Substitutions in a nanobody against a Bradyrhizobium YbaY family lipoprotein

The target is a YbaY family lipoprotein from Bradyrhizobium, or possibly one domain of it: MEITGTLRVTDRGEVGALRGIVRLEDVTLADARSRVIATGPIVLQQGEDEGRFSISIPDDIERRAQYILSARLEGEHLQTGRACVFGTVVAYPWQPHDPPQDHLIVARRWTRQSN

Starting nanobody, numbered sequentially along the chain: QVQLVESGGGLVQAGGSLRLSCAASGYISSINFMGWYRQAPGKERELVAGILLGEDLLYYADSVKGRFTISRDNAKNTVYLQMNSLKPEDTAVYYCAASRGFTPSLAYWGQGTQVTVSS

Folding the sequences together gives this model.
Amino acid sequence: MEITGTLRVTDRGEVGALRGIVRLEDVTLADARSRVIATGPIVLQQGEDEGRFSISIPDDIERRAQYILSARLEGEHLQTGRACVFGTVVAYPWQPHDPPQDHLIVARRWTRQSN
Amino acid sequence: QVQLVESGGGLVQAGGSLRLSCAASGYISSINFMGWYRQAPGKERELVAGILLGEDLLYYADSVKGRFTISRDNAKNTVYLQMNSLKPEDTAVYYCAASRGFTPSLAYWGQGTQVTVSS
């Protein structure tokens, strides 16, 4: 079983290729760290604000758990070489019983704290 | 369990400033995200500013960039939101949130503090 969709980044600016993962996380237990169930790779070439992802899901996935999709990508600023991070900032719910459909998830730019 | 204690809300004139504080306590060793959300009447709760604690990565919503600053005190497990150049549109209940995940899917929430910006 597979989850497919499009990852879009915003605030790309002058950042080169972005590489990272899209995750399916089990978020059922409020007092525990979320558990990553599966991942799929994602690459956005320089100048691409969208890319396709696919995550392979175990057939024996717990169907009563609560799941979300999340993403994190990294690249380097074209002028300075500094590391740049993009990540999802909202939860994207997913349920094992939903009809197959393409998902859209959006990653936003995070910045290092200035000294 | 994690407890979040917010302070610093209030009434302020447009152009003014406020500083919010959020202290985290309890089972905090695996908290890796803290942030501020706000909810205005009739609107969805939105992430205003956030910090990934282990990496010191910061996020700001476009509507507050250049006016708001999130920071933390490493020794106290406390995050702050310095809000400058406040506008009537910033009027909302502000919530501190903390999460063990990379996004606030099952965040712990404070009780909220009202920020009111008069024109």

All structures and changes in binding described here are computed, and none has been measured.

Round 1. The nanobody gets leucine in place of Phe33, tyrosine in place of Leu52, isoleucine in place of Leu57 and isoleucine in place of Arg100. The first three original residues rest against target Trp110, while Arg100 meets target Asp31, Ala32 and Arg33. The set is predicted to be very harmful. No reliable complex emerges, so the cause is unclear, and the starting design remains the incumbent.

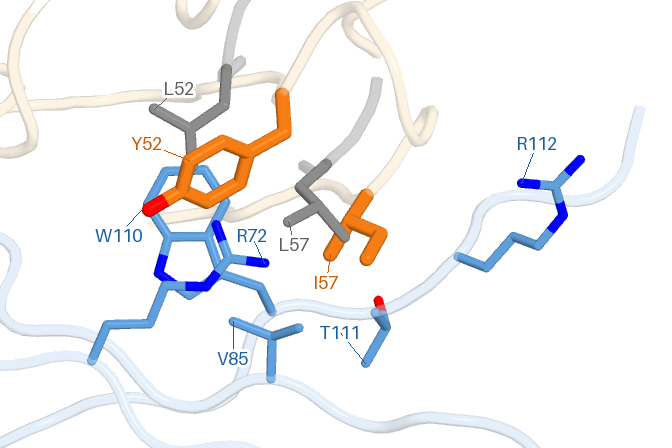
Isoleucine in place of Leu57 and tyrosine in place of Leu52, near target Val85 and Trp110, with old side chains gray, new ones orange and target residues blue. Here and below, any dashes link polar atoms that lie close in one sampled model; only those that persist from model to model count as bonds in the text.

Round 2. Isoleucine goes in place of Leu58, a CDR2 residue that pairs its backbone with target Thr111 and leans on target Gln113. Predicted binding is about the same. Isoleucine keeps both interactions, probably because backbone pairing depends little on this side chain.

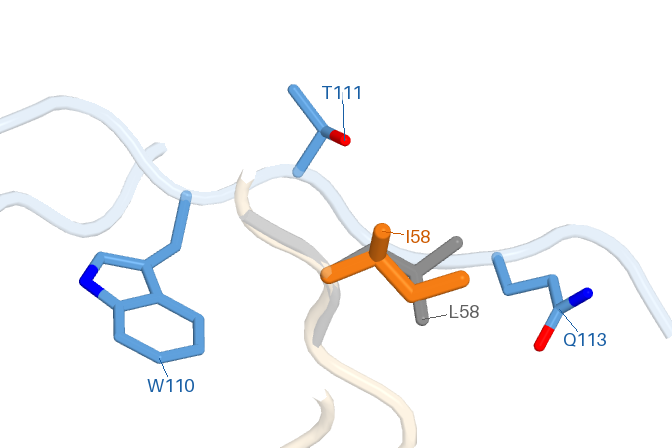
Isoleucine in place of Leu58, beside target Thr111 and Gln113.

Round 3. Glutamate is tried in place of Leu57, which lies against target Val85, Trp110 and Arg112. This is a far poorer predicted binder, and it cannot be placed on the target with confidence. A charge probably sits badly on this largely nonpolar patch, even with an arginine nearby.

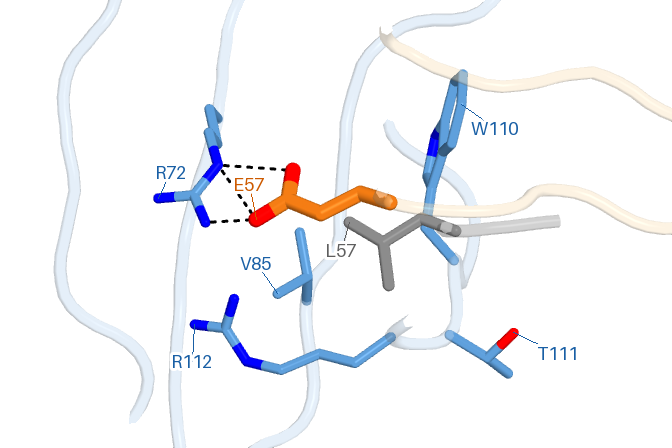
Glutamate in place of Leu57, with target Val85, Trp110 and Arg112.

Round 4. Tryptophan in place of Leu57 comes with arginine in place of Phe102, serine in place of Leu106 and leucine in place of Tyr108. On the target, the old residues touch the Trp110 patch, Arg23, Val27 and the Ala30–Asp31 loop, respectively. The combination is computed to be neutral. Trp57 spreads onto target Ala83, Cys84 and Thr111, but Arg102 nears the like charge of target Arg72, Ser106 loses steady contact and Leu108 lacks tyrosine's hydrogen bonds. Gains and losses may cancel.

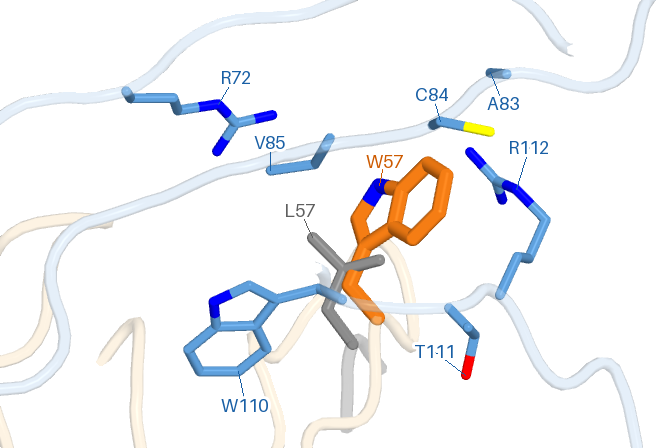
Tryptophan in place of Leu57, with target Ala83, Cys84, Val85 and Trp110.

Round 5. This variant has phenylalanine in place of Leu52, tryptophan in place of Phe102, serine in place of Thr103 and leucine in place of Ser105. Leu52 touches target Trp110, Phe102 touches target Arg23, and the other two graze the area around target Ile68. Together they are computed to be unfavorable. The new rings keep the old partners and Leu105 settles against target Ile68 and Ala91, so the contacts do not explain the loss.

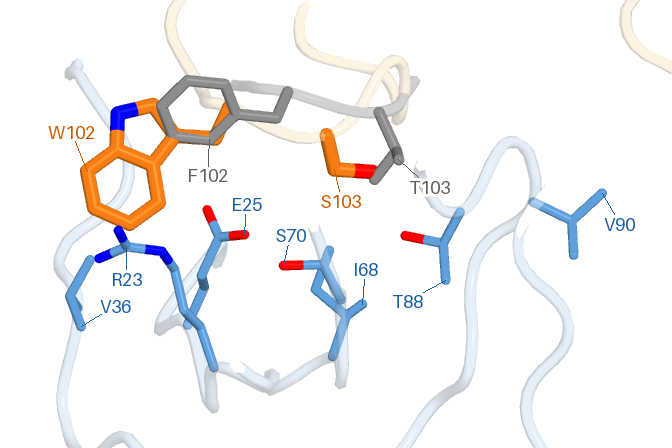
Tryptophan in place of Phe102 and serine in place of Thr103, near target Arg23, Glu25 and Ile68.

Round 6. In CDR3, glutamate goes in place of Phe102, whose ring lies on target Arg23. The substitution is predicted to be helpful, and this design becomes the incumbent. Glu102 forms salt bridges with target Arg23 and Arg72, suggesting that this basic patch suits an opposite charge better than an aromatic ring.

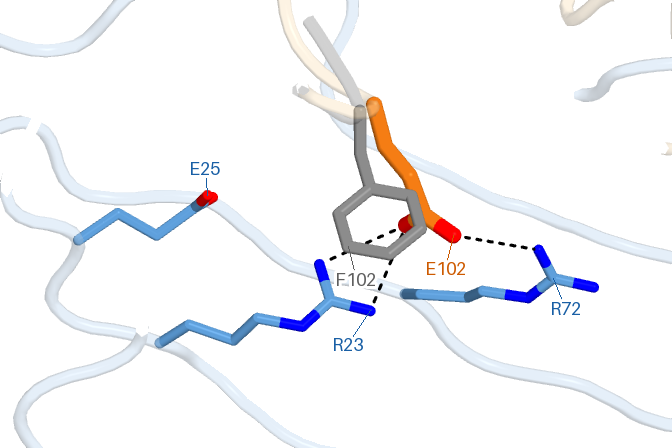
Glutamate in place of Phe102, with target Arg23, Glu25 and Arg72.

Round 7. CDR1 receives tyrosine in place of Ser30, which only brushes target Arg33. A weaker binder is expected. The tyrosine finds no lasting partner on the target, and the contacts offer no clear reason for the decline.

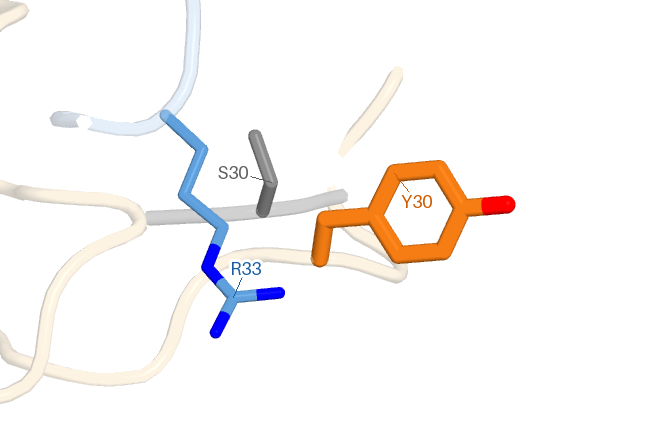
Tyrosine in place of Ser30, with target Arg33.

Round 8. The substitutions are tyrosine in place of Asn32, alanine in place of Gly50, tyrosine in place of Asp56 and lysine in place of Glu102. Asn32 has no steady partner, Gly50 grazes target Trp110, Asp56 pairs with the backbone of target Gln113, and Glu102 bridges the target arginines. The result is a poorer predicted binder. Ala50 now meets Trp110 and Tyr56 keeps the pairing, but Lys102 brings a positive charge close to target Arg72. That reversal is a plausible cause, though it is not tested alone.

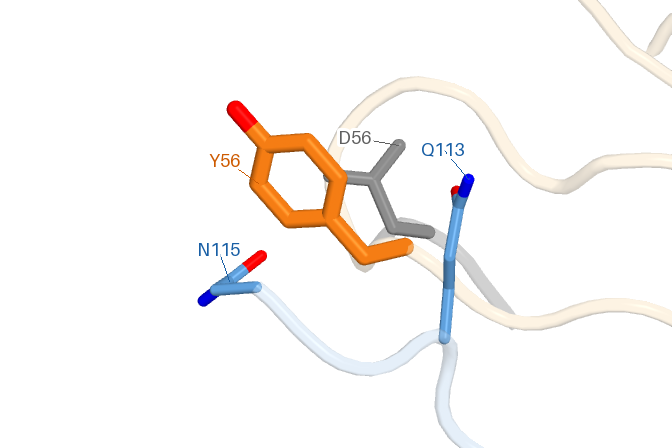
Tyrosine in place of Asp56, near target Gln113 and Asn115.

Round 9. Asparagine goes in place of Glu55, which forms a salt bridge with target Arg72 and hydrogen bonds through its backbone to target Arg112. This is predicted to be harmful. Asn55 hardly reaches either arginine, so the negative charge probably helps hold this part of CDR2 against the target.

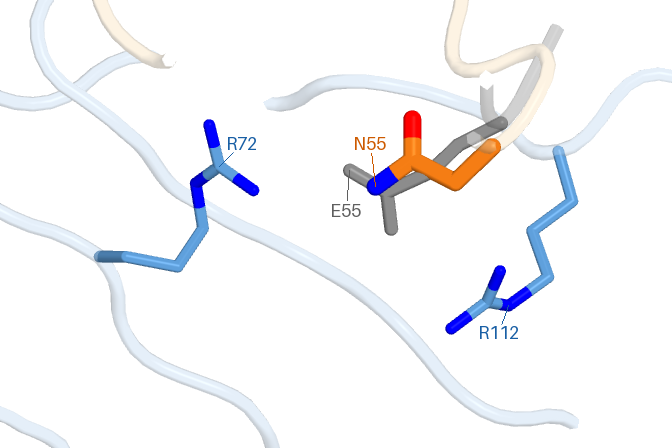
Asparagine in place of Glu55, with target Arg72 and Arg112.

Round 10. Lysine is put in place of Thr103, which in the incumbent rests on target Ile68. The change is computed to be unfavorable. Lys103 gains a salt bridge with target Glu25 and touches target Ser70, yet binder Arg100 loses its hold on target Asp31, Ala32 and Arg33. The long side chain may shift CDR3, costing more than the new charge pair returns.

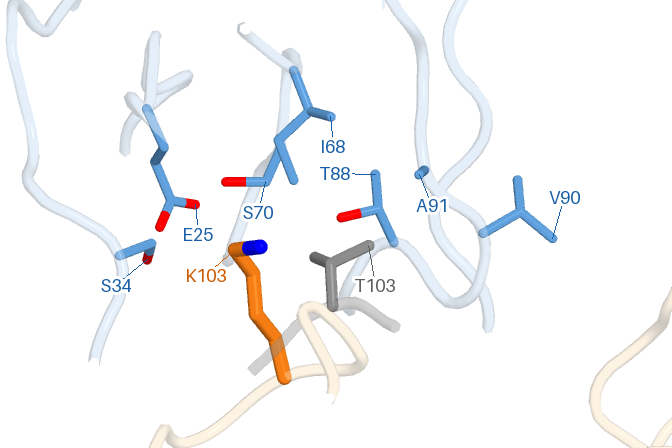
Lysine in place of Thr103, near target Glu25, Ile68 and Ser70.

Round 11. Phenylalanine in place of Leu52, a neighbor of target Trp110, is now tried alone. The variant is expected to be a weaker binder. Phe52 still touches the tryptophan, but binder Arg100 loses its hydrogen bond to target Asp31 and binder Thr103 leaves target Ile68. A rigid ring here may alter how the whole nanobody sits.

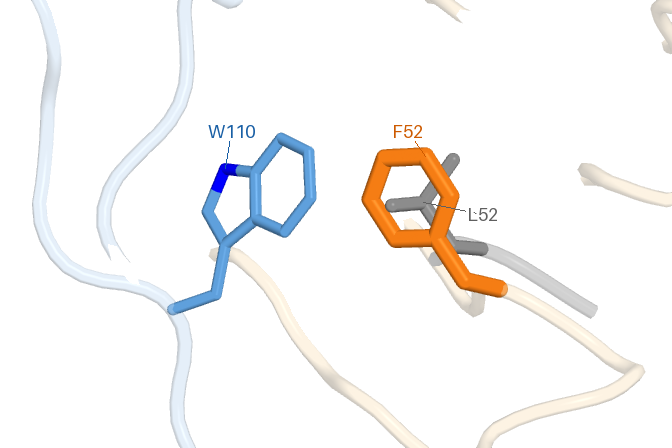
Phenylalanine in place of Leu52, beside target Trp110.

Round 12. Tyrosine in place of Leu52 is combined with serine in place of Asp56, proline in place of Arg100 and serine in place of Gly101. On the target, the originals meet Trp110, the Gln113 backbone, the Asp31–Arg33 loop and, faintly, Ser34. The set is predicted to be harmful. Tyr52 and Ser101 hydrogen bond to target Trp110 and Glu25, respectively, but Pro100 keeps only target Ala32, and binder Phe33 comes away from Trp110. Either the ring at 52 or the proline could be responsible.

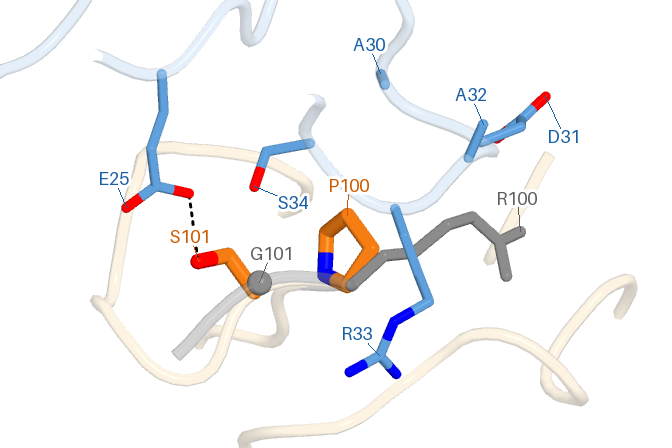
Proline in place of Arg100 and serine in place of Gly101, with target Glu25 and Ala30 through Ser34.

Round 13. This round puts phenylalanine in place of both Tyr27 and Leu52, leucine in place of Tyr59 and glutamate in place of Tyr108. Tyr27 has no steady contact and Leu52 adjoins target Trp110. Tyr59 covers target Val89, Arg108 and Trp110, while binder Tyr108 hydrogen bonds to target Ala30 and Asp31. A much weaker binder is expected, with no trustworthy model of the complex. Reduced packing at 59, an acid near Asp31 and the ring at 52 might all contribute.

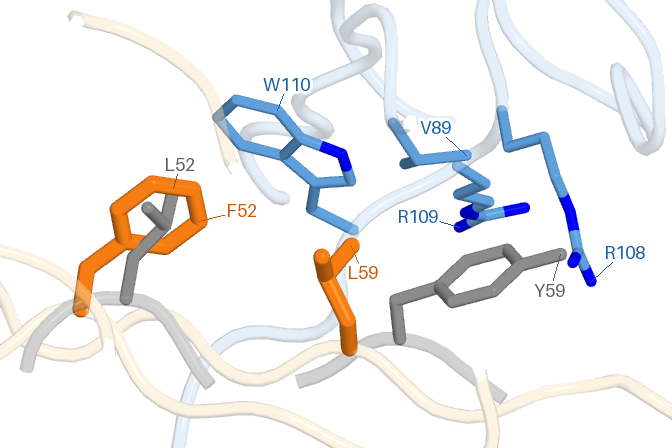
Leucine in place of Tyr59 and phenylalanine in place of Leu52, near target Val89, Arg108 and Trp110.

Round 14. Threonine goes in place of Leu58, which runs alongside target Thr111 and Gln113. It is predicted to be harmless, with no gain over the incumbent. Thr58 keeps the backbone pairing and adds a side-chain hydrogen bond to the Thr111 backbone, again suggesting that the main chain matters most here.

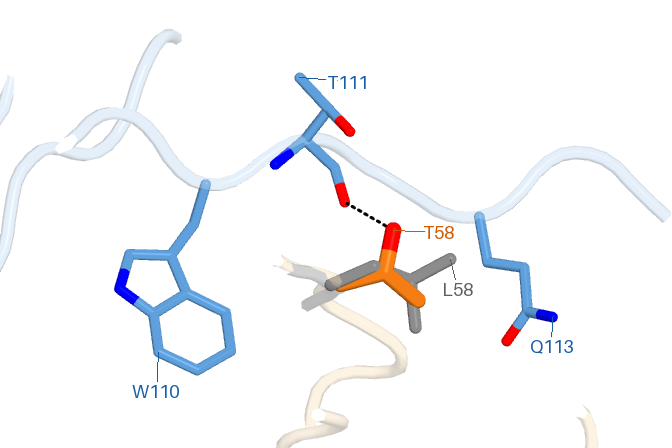
Threonine in place of Leu58, beside target Thr111 and Gln113.

Round 15. Methionine is tried in place of Leu52, against target Trp110. Computed binding is essentially unchanged. Met52 preserves that contact, although binder Arg100 and Glu102 lose some of theirs. A flexible nonpolar chain may fit here more easily than a ring.

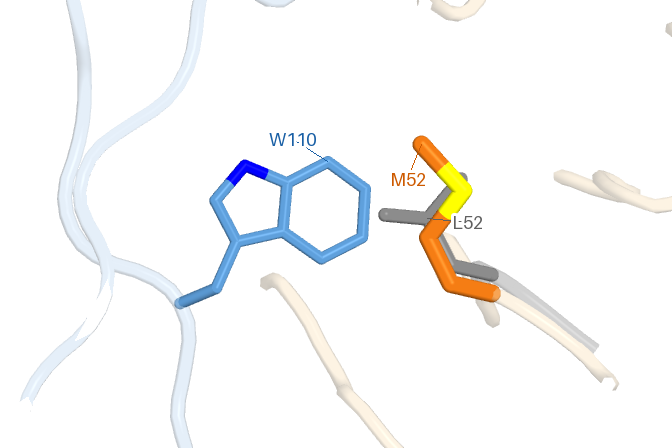
Methionine in place of Leu52, beside target Trp110.

Round 16. The nanobody gets serine in place of Thr103, which contacts target Ile68. This is neither a better nor a poorer predicted binder. Ser103 exchanges that packing for a hydrogen bond to target Glu25, apparently an even trade, and the round 6 design remains the incumbent.

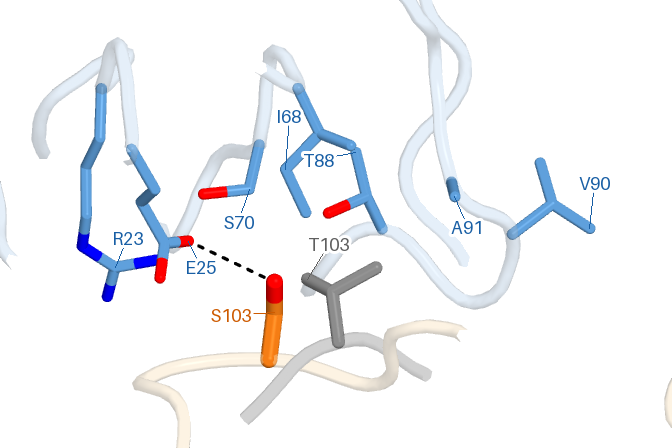
Serine in place of Thr103, near target Glu25 and Ile68.

Round 17. Arginine in place of Asn32 comes with isoleucine in place of Leu58, serine in place of Gly101 and asparagine in place of Leu106. In the incumbent, Asn32 and Leu106 lack steady contacts, Leu58 pairs with target Thr111, and Gly101 skims target Ser34. The set is computed to be highly favorable, and all four substitutions are carried forward. Ser101 hydrogen bonds to the side chain and backbone of Ser34, while Asn106 bonds to the backbone of target Val27 and touches target Ala30. Arg32 lies against target Arg33 despite their like charges, and binder Glu102 gains a salt bridge to Arg33 while losing the one to target Arg23. Ile58 behaves as leucine did. The new CDR3 hydrogen bonds are a plausible source of the gain, but no single substitution can be credited.

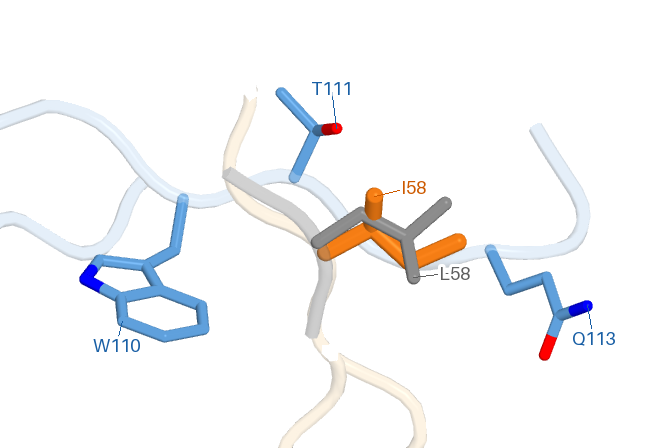
Isoleucine in place of Leu58, with target Trp110, Thr111 and Gln113.

Round 18. Lysine goes in place of Arg32, which rests against target Arg33. The swap is computed to be neutral, so arginine stays. Lys32 remains near the like charge but loses the packing, which suggests that this contact adds little.

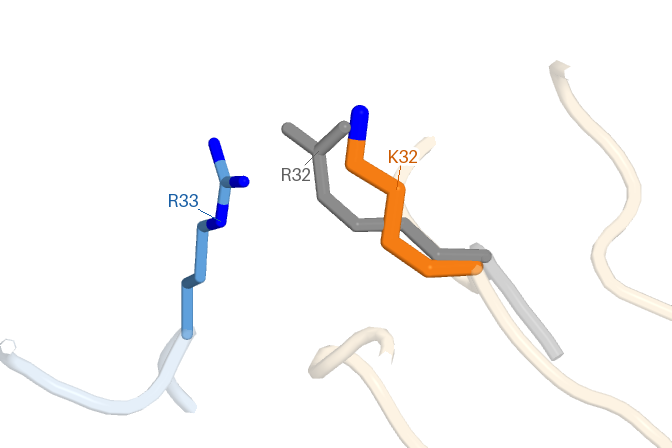
Lysine in place of Arg32, near target Arg33.

Round 19. Valine is put in place of Ser105, which only lightly touches target Val27, Ile68 and Ala91. This is a better predicted binder and becomes the incumbent. Val105 nestles against Val27 and Ile68, while binder Thr103 trades its contacts with target Glu25 and Ser70 for Ala91. A compact nonpolar side chain probably suits this hydrophobic surface better than a hydroxyl. Leucine also packs here in round 5, where the accompanying substitutions may mask any benefit.

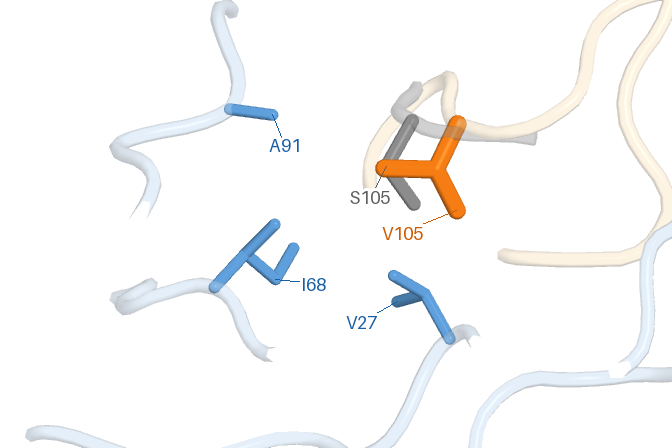
Valine in place of Ser105, with target Val27, Ile68 and Ala91.

The best design overall carries Arg32, Ile58, Ser101, Glu102, Val105 and Asn106. It is a far better predicted binder than the starting nanobody, and its interface is modelled with confidence.

Final sequence: QVQLVESGGGLVQAGGSLRLSCAASGYISSIRFMGWYRQAPGKERELVAGILLGEDLIYYADSVKGRFTISRDNAKNTVYLQMNSLKPEDTAVYYCAASRSETPVNAYWGQGTQVTVSS

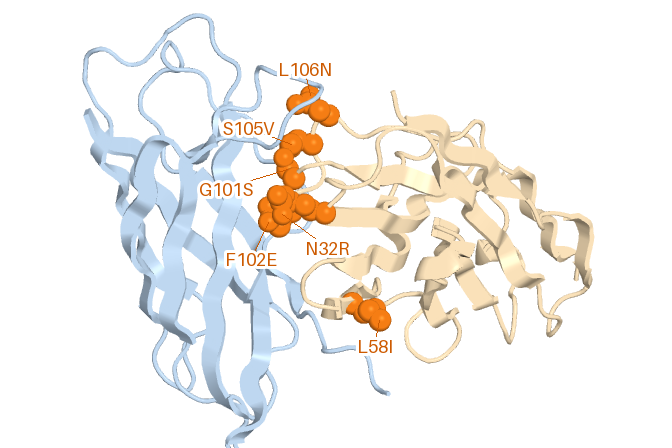
The whole final complex, with the target pale blue, the nanobody pale orange and the side chains that differ from the start as orange spheres.

The predictions favor a binder that covers target Trp110 and nearby Val85 and Val89 with hydrophobic side chains, here Phe33, Leu47, Leu52, Leu57 and Tyr59. Binder position 52 does best with leucine or methionine. Positions 56 and 58 pair their backbones with target Gln113 and Thr111, and 58 accepts leucine, isoleucine or threonine. Glutamates are favored at 55 and 102, facing target arginines. Framework Lys65 also pairs with target Asp11, though its contribution is untested.

In CDR3, the favored design keeps Arg100 and Tyr108 on target Asp31, a small hydroxyl-bearing residue at 103, Pro104 on target Val89, and valine at 105 against target Val27 and Ile68. Short hydrogen-bonding side chains at 101 and 106 are favored as part of a set.

The predictions argue against an aromatic ring at binder position 52, glutamate at 57, tyrosine at 30, lysine at 103 and loss of the acid at 55. Less certainly, they also disfavor a positive charge at 102.